Side-chain replacements in a minibinder for biotin carboxyl carrier protein

The binder covers a largely hydrophobic face of a beta sheet, and the loop and short helix that follow it, on the biotin carboxyl carrier protein subunit of acetyl-CoA carboxylase. None of these binders has been made or assayed, and every structure and outcome is a computed prediction.

Target sequence: MTDTRKVIVNGTEYEVELEGEGTTWKATVGGQSFDIEMPEAAVAAKPRRSGGRKKKKSGTVSANIPGKVVTVEVEEGQEVAEGQVILILEAMKMQNEIQAPVSGTVVSVHCSEGEAIEANVPLVVIEPGASEDED

Starting binder sequence: SGKLGITDEDAEEIINEALKESKNKDEFLKIFKEKLKEKLKEKDGMDDDEAEDIADDLADVVKKTAEKNGLPVEIIAIATILIFILN

The 87-residue binder lays its fourth helix across the sheet, against target V7, V9, V16, L18, W25, F34 and I36. Its first helix follows the sheet's edge, hydrogen bonding to the backbone of target I8 and N10, while its third meets target M38, P39, A41 and A42. Each mutant is compared with the working design, the best one so far. Residues belong to the binder unless marked as the target's.

1. G2P+D47Y ranks higher than the starting binder. Position 2 has no lasting contact with the target either way, and Y47 only grazes target S58, where the aspartate touched nothing. Proline can stiffen a loop and tyrosine removes a negative charge, but the contacts do little to explain the gain. Both replacements enter the working design.

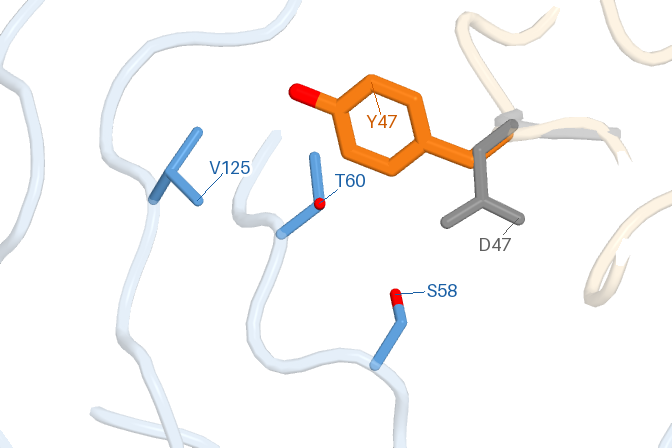
D47Y near target S58, T60 and V125, with the old side chain gray, the new one orange and target residues blue. Dashes in these pictures mark polar contacts in a single prediction; the text follows the consensus of the predictions, so the two can differ.

2. V61E+N87Q leaves the ranking essentially unchanged. In helix 3, position 61 trades packing on target P39 for packing and a backbone hydrogen bond at target E37. The terminal Q87 keeps the asparagine's contacts with target G22 and W25 and also reaches target K46. The binder shifts without a net benefit, and the working design stays.

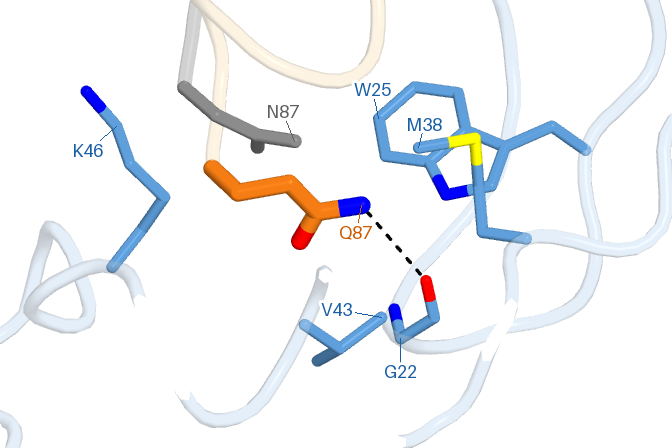
N87Q with target G22, W25 and K46.

3. K3L+D44E+D56M ranks higher. E44, in helix 2, preserves the aspartate's salt bridge to target K46, while positions 3 and 56 make no steady contact before or after. The binder settles differently, but no new interaction at these positions accounts for the improvement. All three replacements are carried forward.

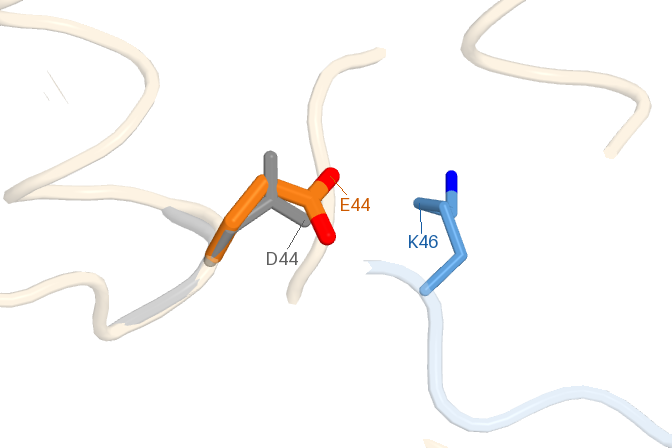
D44E beside target K46.

4. E38S+L58I ranks about level with the working design and is not kept. Position 38, in helix 2, stays clear of the target. In helix 3, isoleucine retains the leucine's packing on target P39 and A42 but loses target M38, suggesting some freedom in the shape of this hydrophobic side chain.

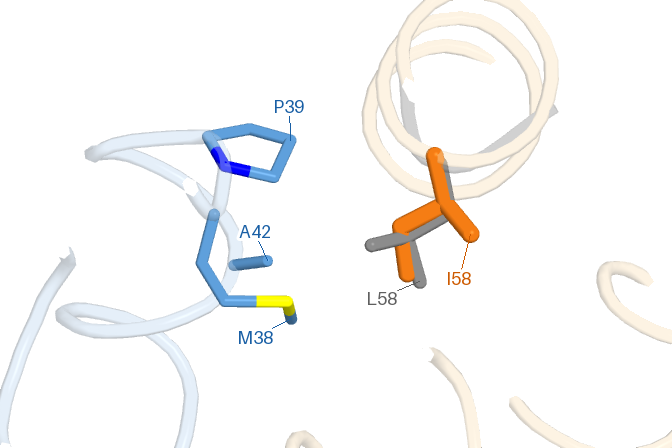
L58I against target M38, P39 and A42.

5. I54M+A79K ranks far lower. M54 covers target A41 and A42 as the isoleucine did. In helix 4, A79 rested on target F34, and lysine extends to target V16, A27 and V29 as well. Burying a long, charged side chain among these nonpolar groups is the likely cost. The binder moves, and V61 and I75 lose their contacts with target P39 and F34, respectively.

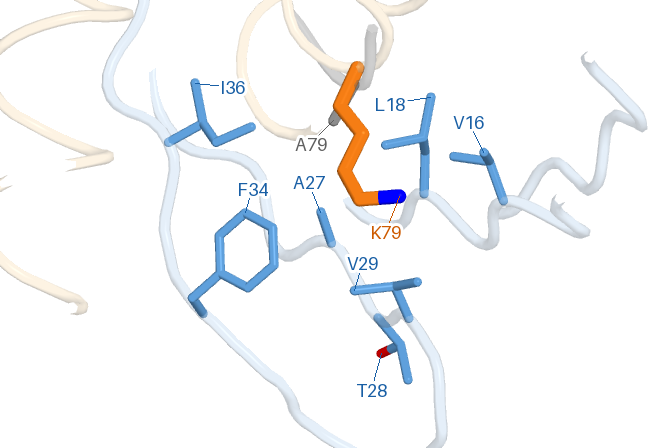
A79K among target V16, A27, V29 and F34.

6. With D48E+F84M, the ranking barely moves. Position 48 remains out of contact, while position 84, in helix 4, switches from target K46 to A42. As the binder shifts, T80 gains target I36 but N87 loses its hydrogen bond to target G22. These exchanges may cancel, and neither replacement is kept.

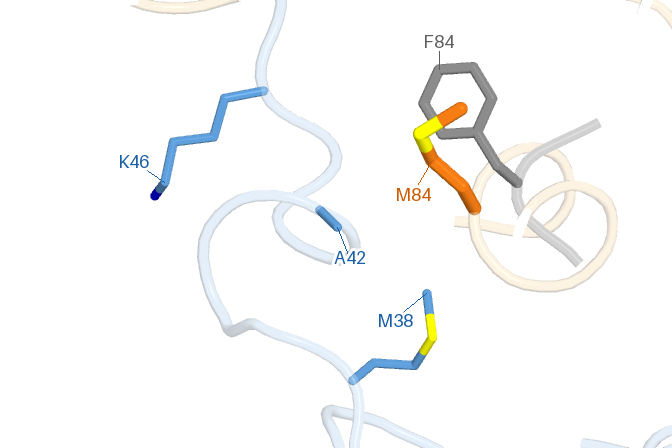
F84M near target A42 and K46.

7. L58I+L82H ranks lower. I58 now touches only target A42. In helix 4, histidine keeps the leucine's contact with target R5 but exchanges target V16 for V7, and D8, L19 and E74 lose packing along the sheet's edge. Since L58I was tolerated in mutant 4, suspicion falls on the histidine, a polar ring in an aliphatic site.

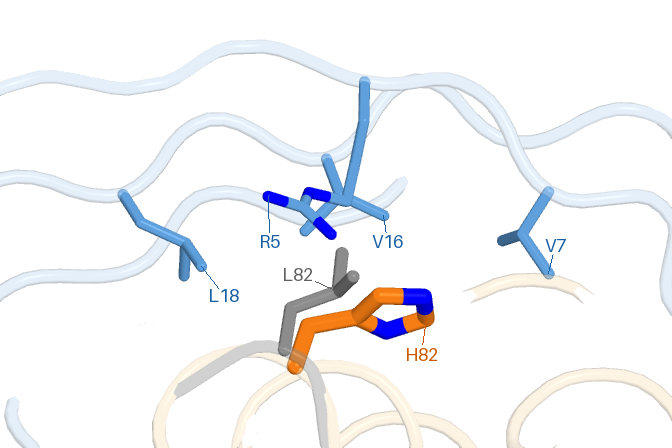
L82H with target R5, V7 and V16.

8. N16Q+I76K+I85L also ranks lower. N16, in helix 1, hydrogen bonded to the backbone of target I8 and N10, whereas the longer glutamine merely brushes I8. K76 still lies on target F34 but brings a charge to that ring, and L85 gives up the isoleucine's faint contacts. The lost hydrogen bonds are a plausible cause, though helix 3 also loses packing as the binder moves.

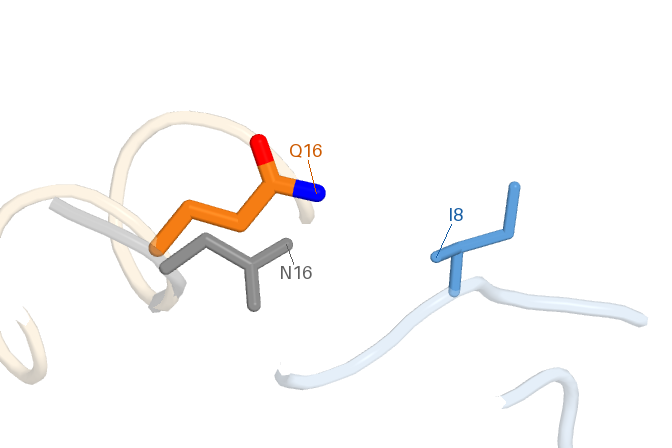
N16Q beside target I8.

9. Y47Q+T80W falls far lower in the ranking. Glutamine loses the hydrogen bond that Y47 makes at this stage to the backbone of target T60. In helix 4, T80 hardly reached target I36 and M38, while tryptophan presses on both and on target P39 and A42. L58 loses target M38 and P39, so the bulky ring may be displacing existing packing.

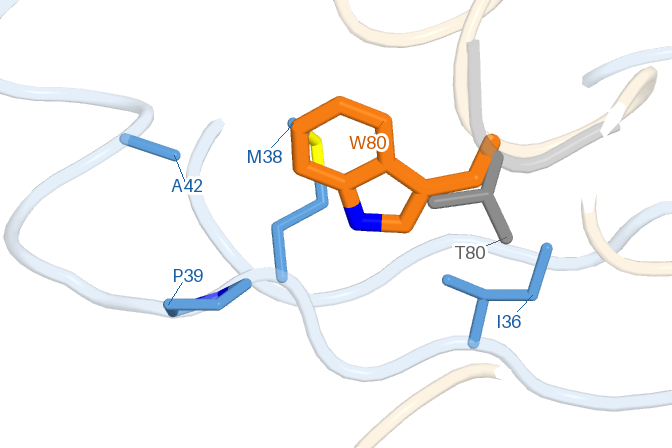
T80W against target I36, M38, P39 and A42.

10. A79W+L82A+F84V ranks far lower too. W79 spreads well beyond target F34, across the sheet from target V16 to I36, and hydrogen bonds to the backbone of target E17. Meanwhile, A82 and V84 barely reach the target, giving up the packing of the larger residues. The binder shifts, and the tryptophan's broad contact evidently cannot offset the combined disruption.

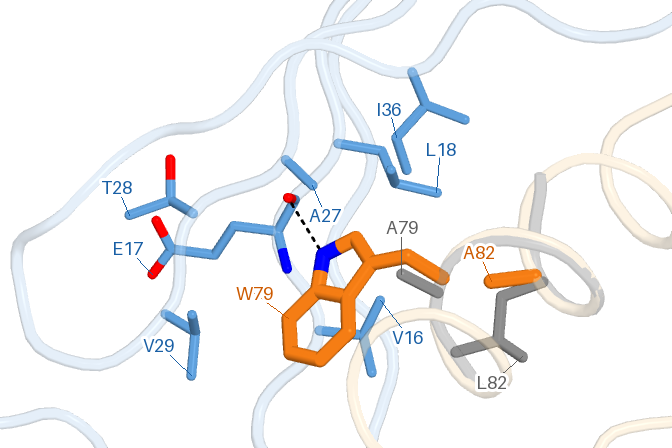
A79W+L82A over target V16, E17, L18, A27, V29 and I36.

11. D49Y+V61M ranks higher. D49, in helix 3, had no steady partner, but tyrosine packs into a separate, mostly nonpolar patch formed by target I65, A91, N96 and I98. M61 keeps the valine's contact with target P39 and adds target I36. In the shifted complex, Y47 packs on target I98 and hydrogen bonds to the backbone of target Q99, and E50 meets target A63. The wider interface probably explains the gain, and both replacements join the working design.

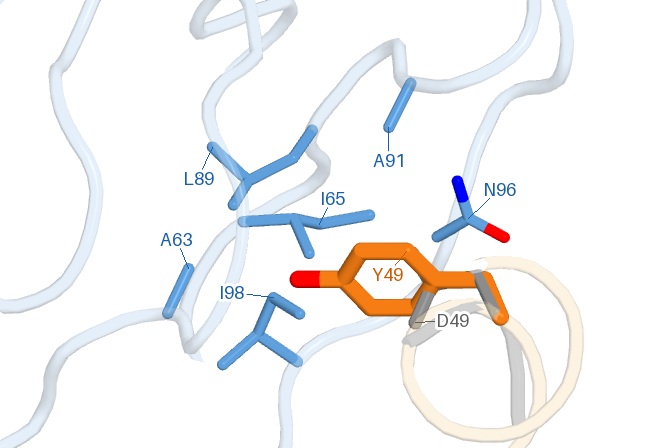
D49Y with target I65, A91, N96 and I98.

12. For E12G+D53K, the ranking is far lower. Glycine gives up E12's packing on target V7 and its hydrogen bond to the backbone of target I8, and it may destabilize helix 1. N16 loses its bond to target I8 too. K53 touches target I65 and M92 as the aspartate did, so the visible damage lies at the sheet's edge, although the charge reversal may contribute.

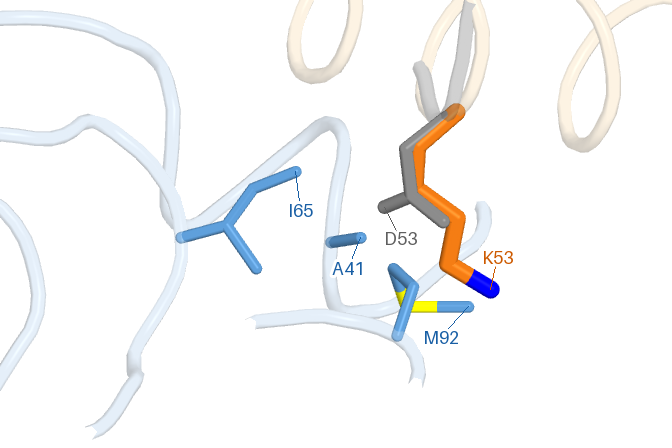
D53K near target I65 and M92.

13. L3E+Y47S+I76L ranks lower. Position 3 loses only a glancing contact with target K54, and L76 keeps target F34 while adding I36. Serine, however, makes none of Y47's contacts with target I98 and Q99, and Y49 slips off target I65, A91 and N96. The loop tyrosine may help hold its neighbor on that patch.

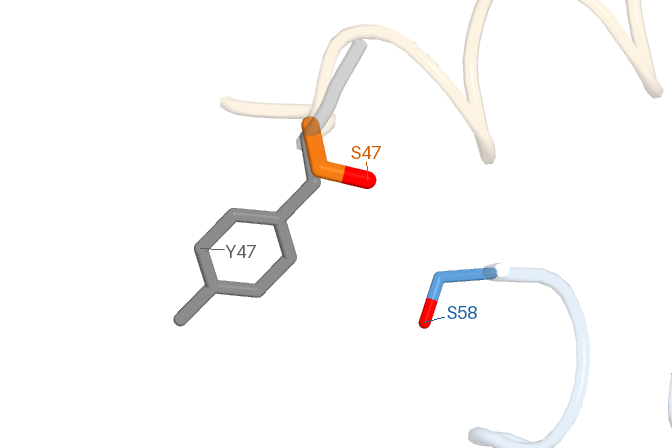
Y47S near target S58.

14. N16S+Y47V+L58F likewise ranks lower. Serine keeps the hydrogen bond to target N10 but loses the one to target I8, and F58 covers the same target residues as leucine. V47 makes no steady contact, and Y49 again loses target I65 and A91. The repeated pattern suggests that a small side chain at 47 falls short whether it is polar or hydrophobic.

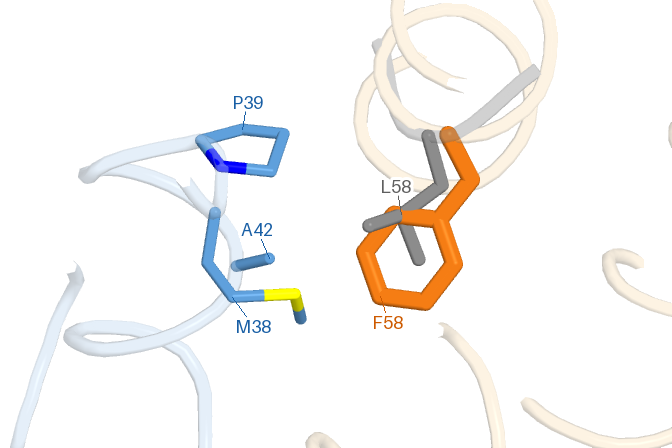
L58F against target M38, P39 and A42.

15. I54V+A79T ranks about the same as the working design, which stays in place. Valine still covers target A41 and A42, and threonine touches target I36 as well as F34, though I75 loses target F34. Set beside the lysine and tryptophan mutants, this suggests that position 79 has room for modest growth only.

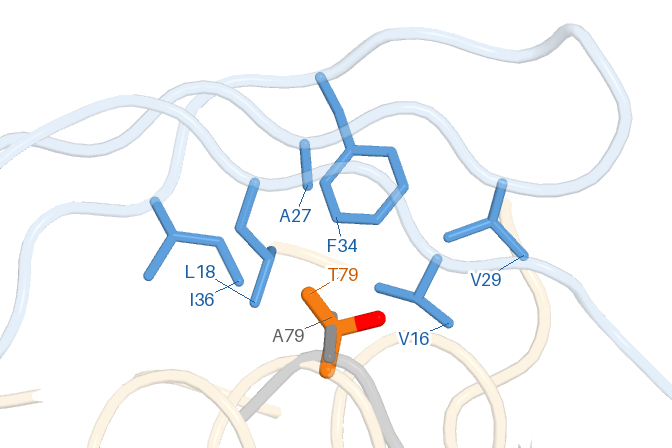
A79T with target F34 and I36.

16. I76T+A79S+L82Q ranks lower. T76 only skims target F34, S79 keeps the alanine's contact with it, and Q82 retains target R5 and V16 but loses V7. Y47 also lets go of target I98 and Q99. Each replacement makes helix 4 more polar where it faces a hydrophobic sheet, which probably costs more than burying the original side chains.

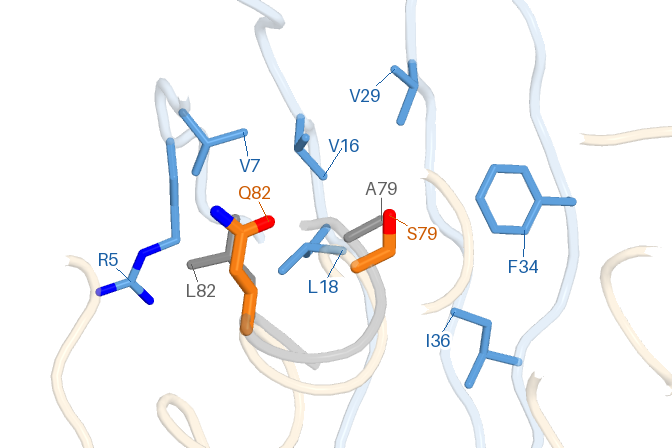
A79S+L82Q over target R5, V7, V16 and F34.

17. The ranking is lower for L82I+L86N. Isoleucine leaves the leucine's partners, target R5, V7 and V16, for target L18. At the end of helix 4, N86 hydrogen bonds to target R5 but abandons L86's packing on target D3, L18 and W25. Shape as well as hydrophobicity may matter at 82, and the new bond does not appear to repay the lost packing.

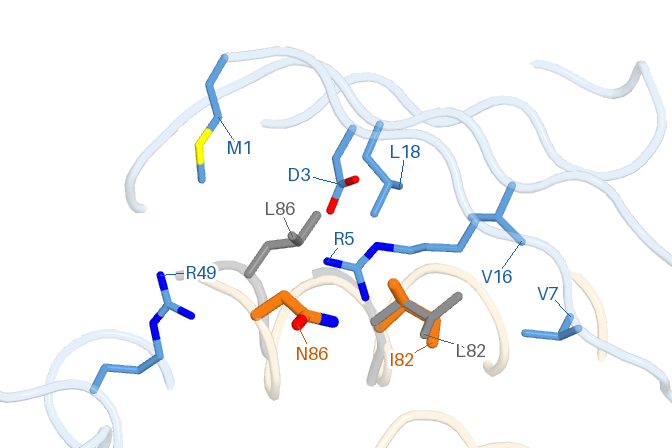
L82I+L86N near target D3, R5, V7, V16 and L18.

18. G5Q+I83L+L86Y ranks far lower. Unlike the glycine, Q5 reaches the target, touching its R49 and K54 and hydrogen bonding to the former. L83 keeps the isoleucine's partners, target L18, W25, I36 and M38, but Y86 retains only target R5. A poor fit of the tyrosine is the most visible explanation, though the other two replacements could strain the binder.

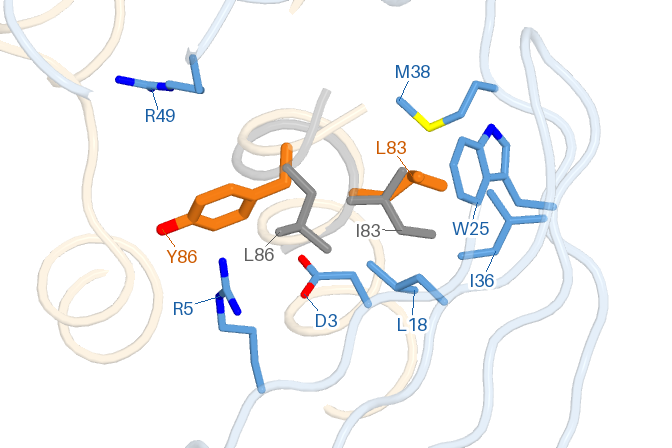
I83L+L86Y with target R5, L18, W25, I36 and M38.

19. E44T+E50M+M61R comes out far lower. Position 44 swaps a faint contact with target K46 for one with target M92. M50 loses E50's packing on target A63 and N64 and its hydrogen bonding to the latter, and both tyrosines lose contacts nearby. R61 exchanges target I36 for a backbone hydrogen bond to target E37. Glutamate made a similar bond without a net penalty in mutant 2, which points toward the loss of E50 without isolating it.

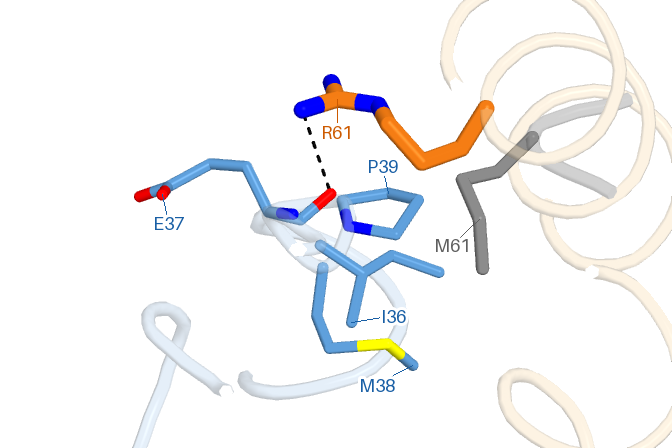
M61R with target I36, E37 and P39.

The best design overall is mutant 11, which carries G2P+K3L+D44E+D47Y+D49Y+D56M+V61M. It ranks far higher than the starting binder, and its interface is predicted with confidence.

Final binder sequence: SPLLGITDEDAEEIINEALKESKNKDEFLKIFKEKLKEKLKEKEGMYDYEAEDIAMDLADMVKKTAEKNGLPVEIIAIATILIFILN

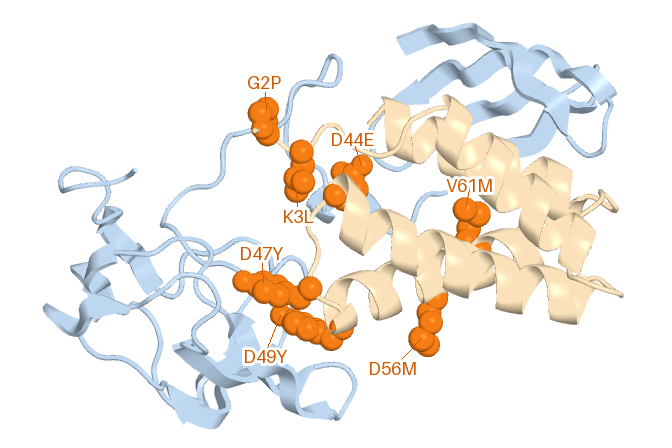
The final complex, with the target pale blue, the binder pale orange and side chains that differ from the start shown as orange spheres.

The predictions favor a closely fitted, hydrophobic helix 4 on the target's sheet: I75 and I76 at target F34, I78 at target V7 and V9, L82 at target V7 and V16, and I83 and L86 at target L18 and W25. Position 79 suits a small side chain such as alanine or threonine. Along the sheet's edge, the favored designs keep E12 and N16 to hydrogen bond with the target's backbone.

In helix 3, they have aliphatic side chains at 54, 58 and 61 over the stretch from target I36 to A42, with some latitude in shape. They extend the interface with tyrosines at 47 and 49 around target I98, and with E50 at target N64.

The changes to avoid are long or bulky side chains at 79 and 80, polar ones at 76 and 82, the loss of either leucine at 82 or 86, and smaller residues at 12 or 47. Because every mutant combines replacements, these preferences are inferences, firmest where a pattern recurs, as at 47 and 82.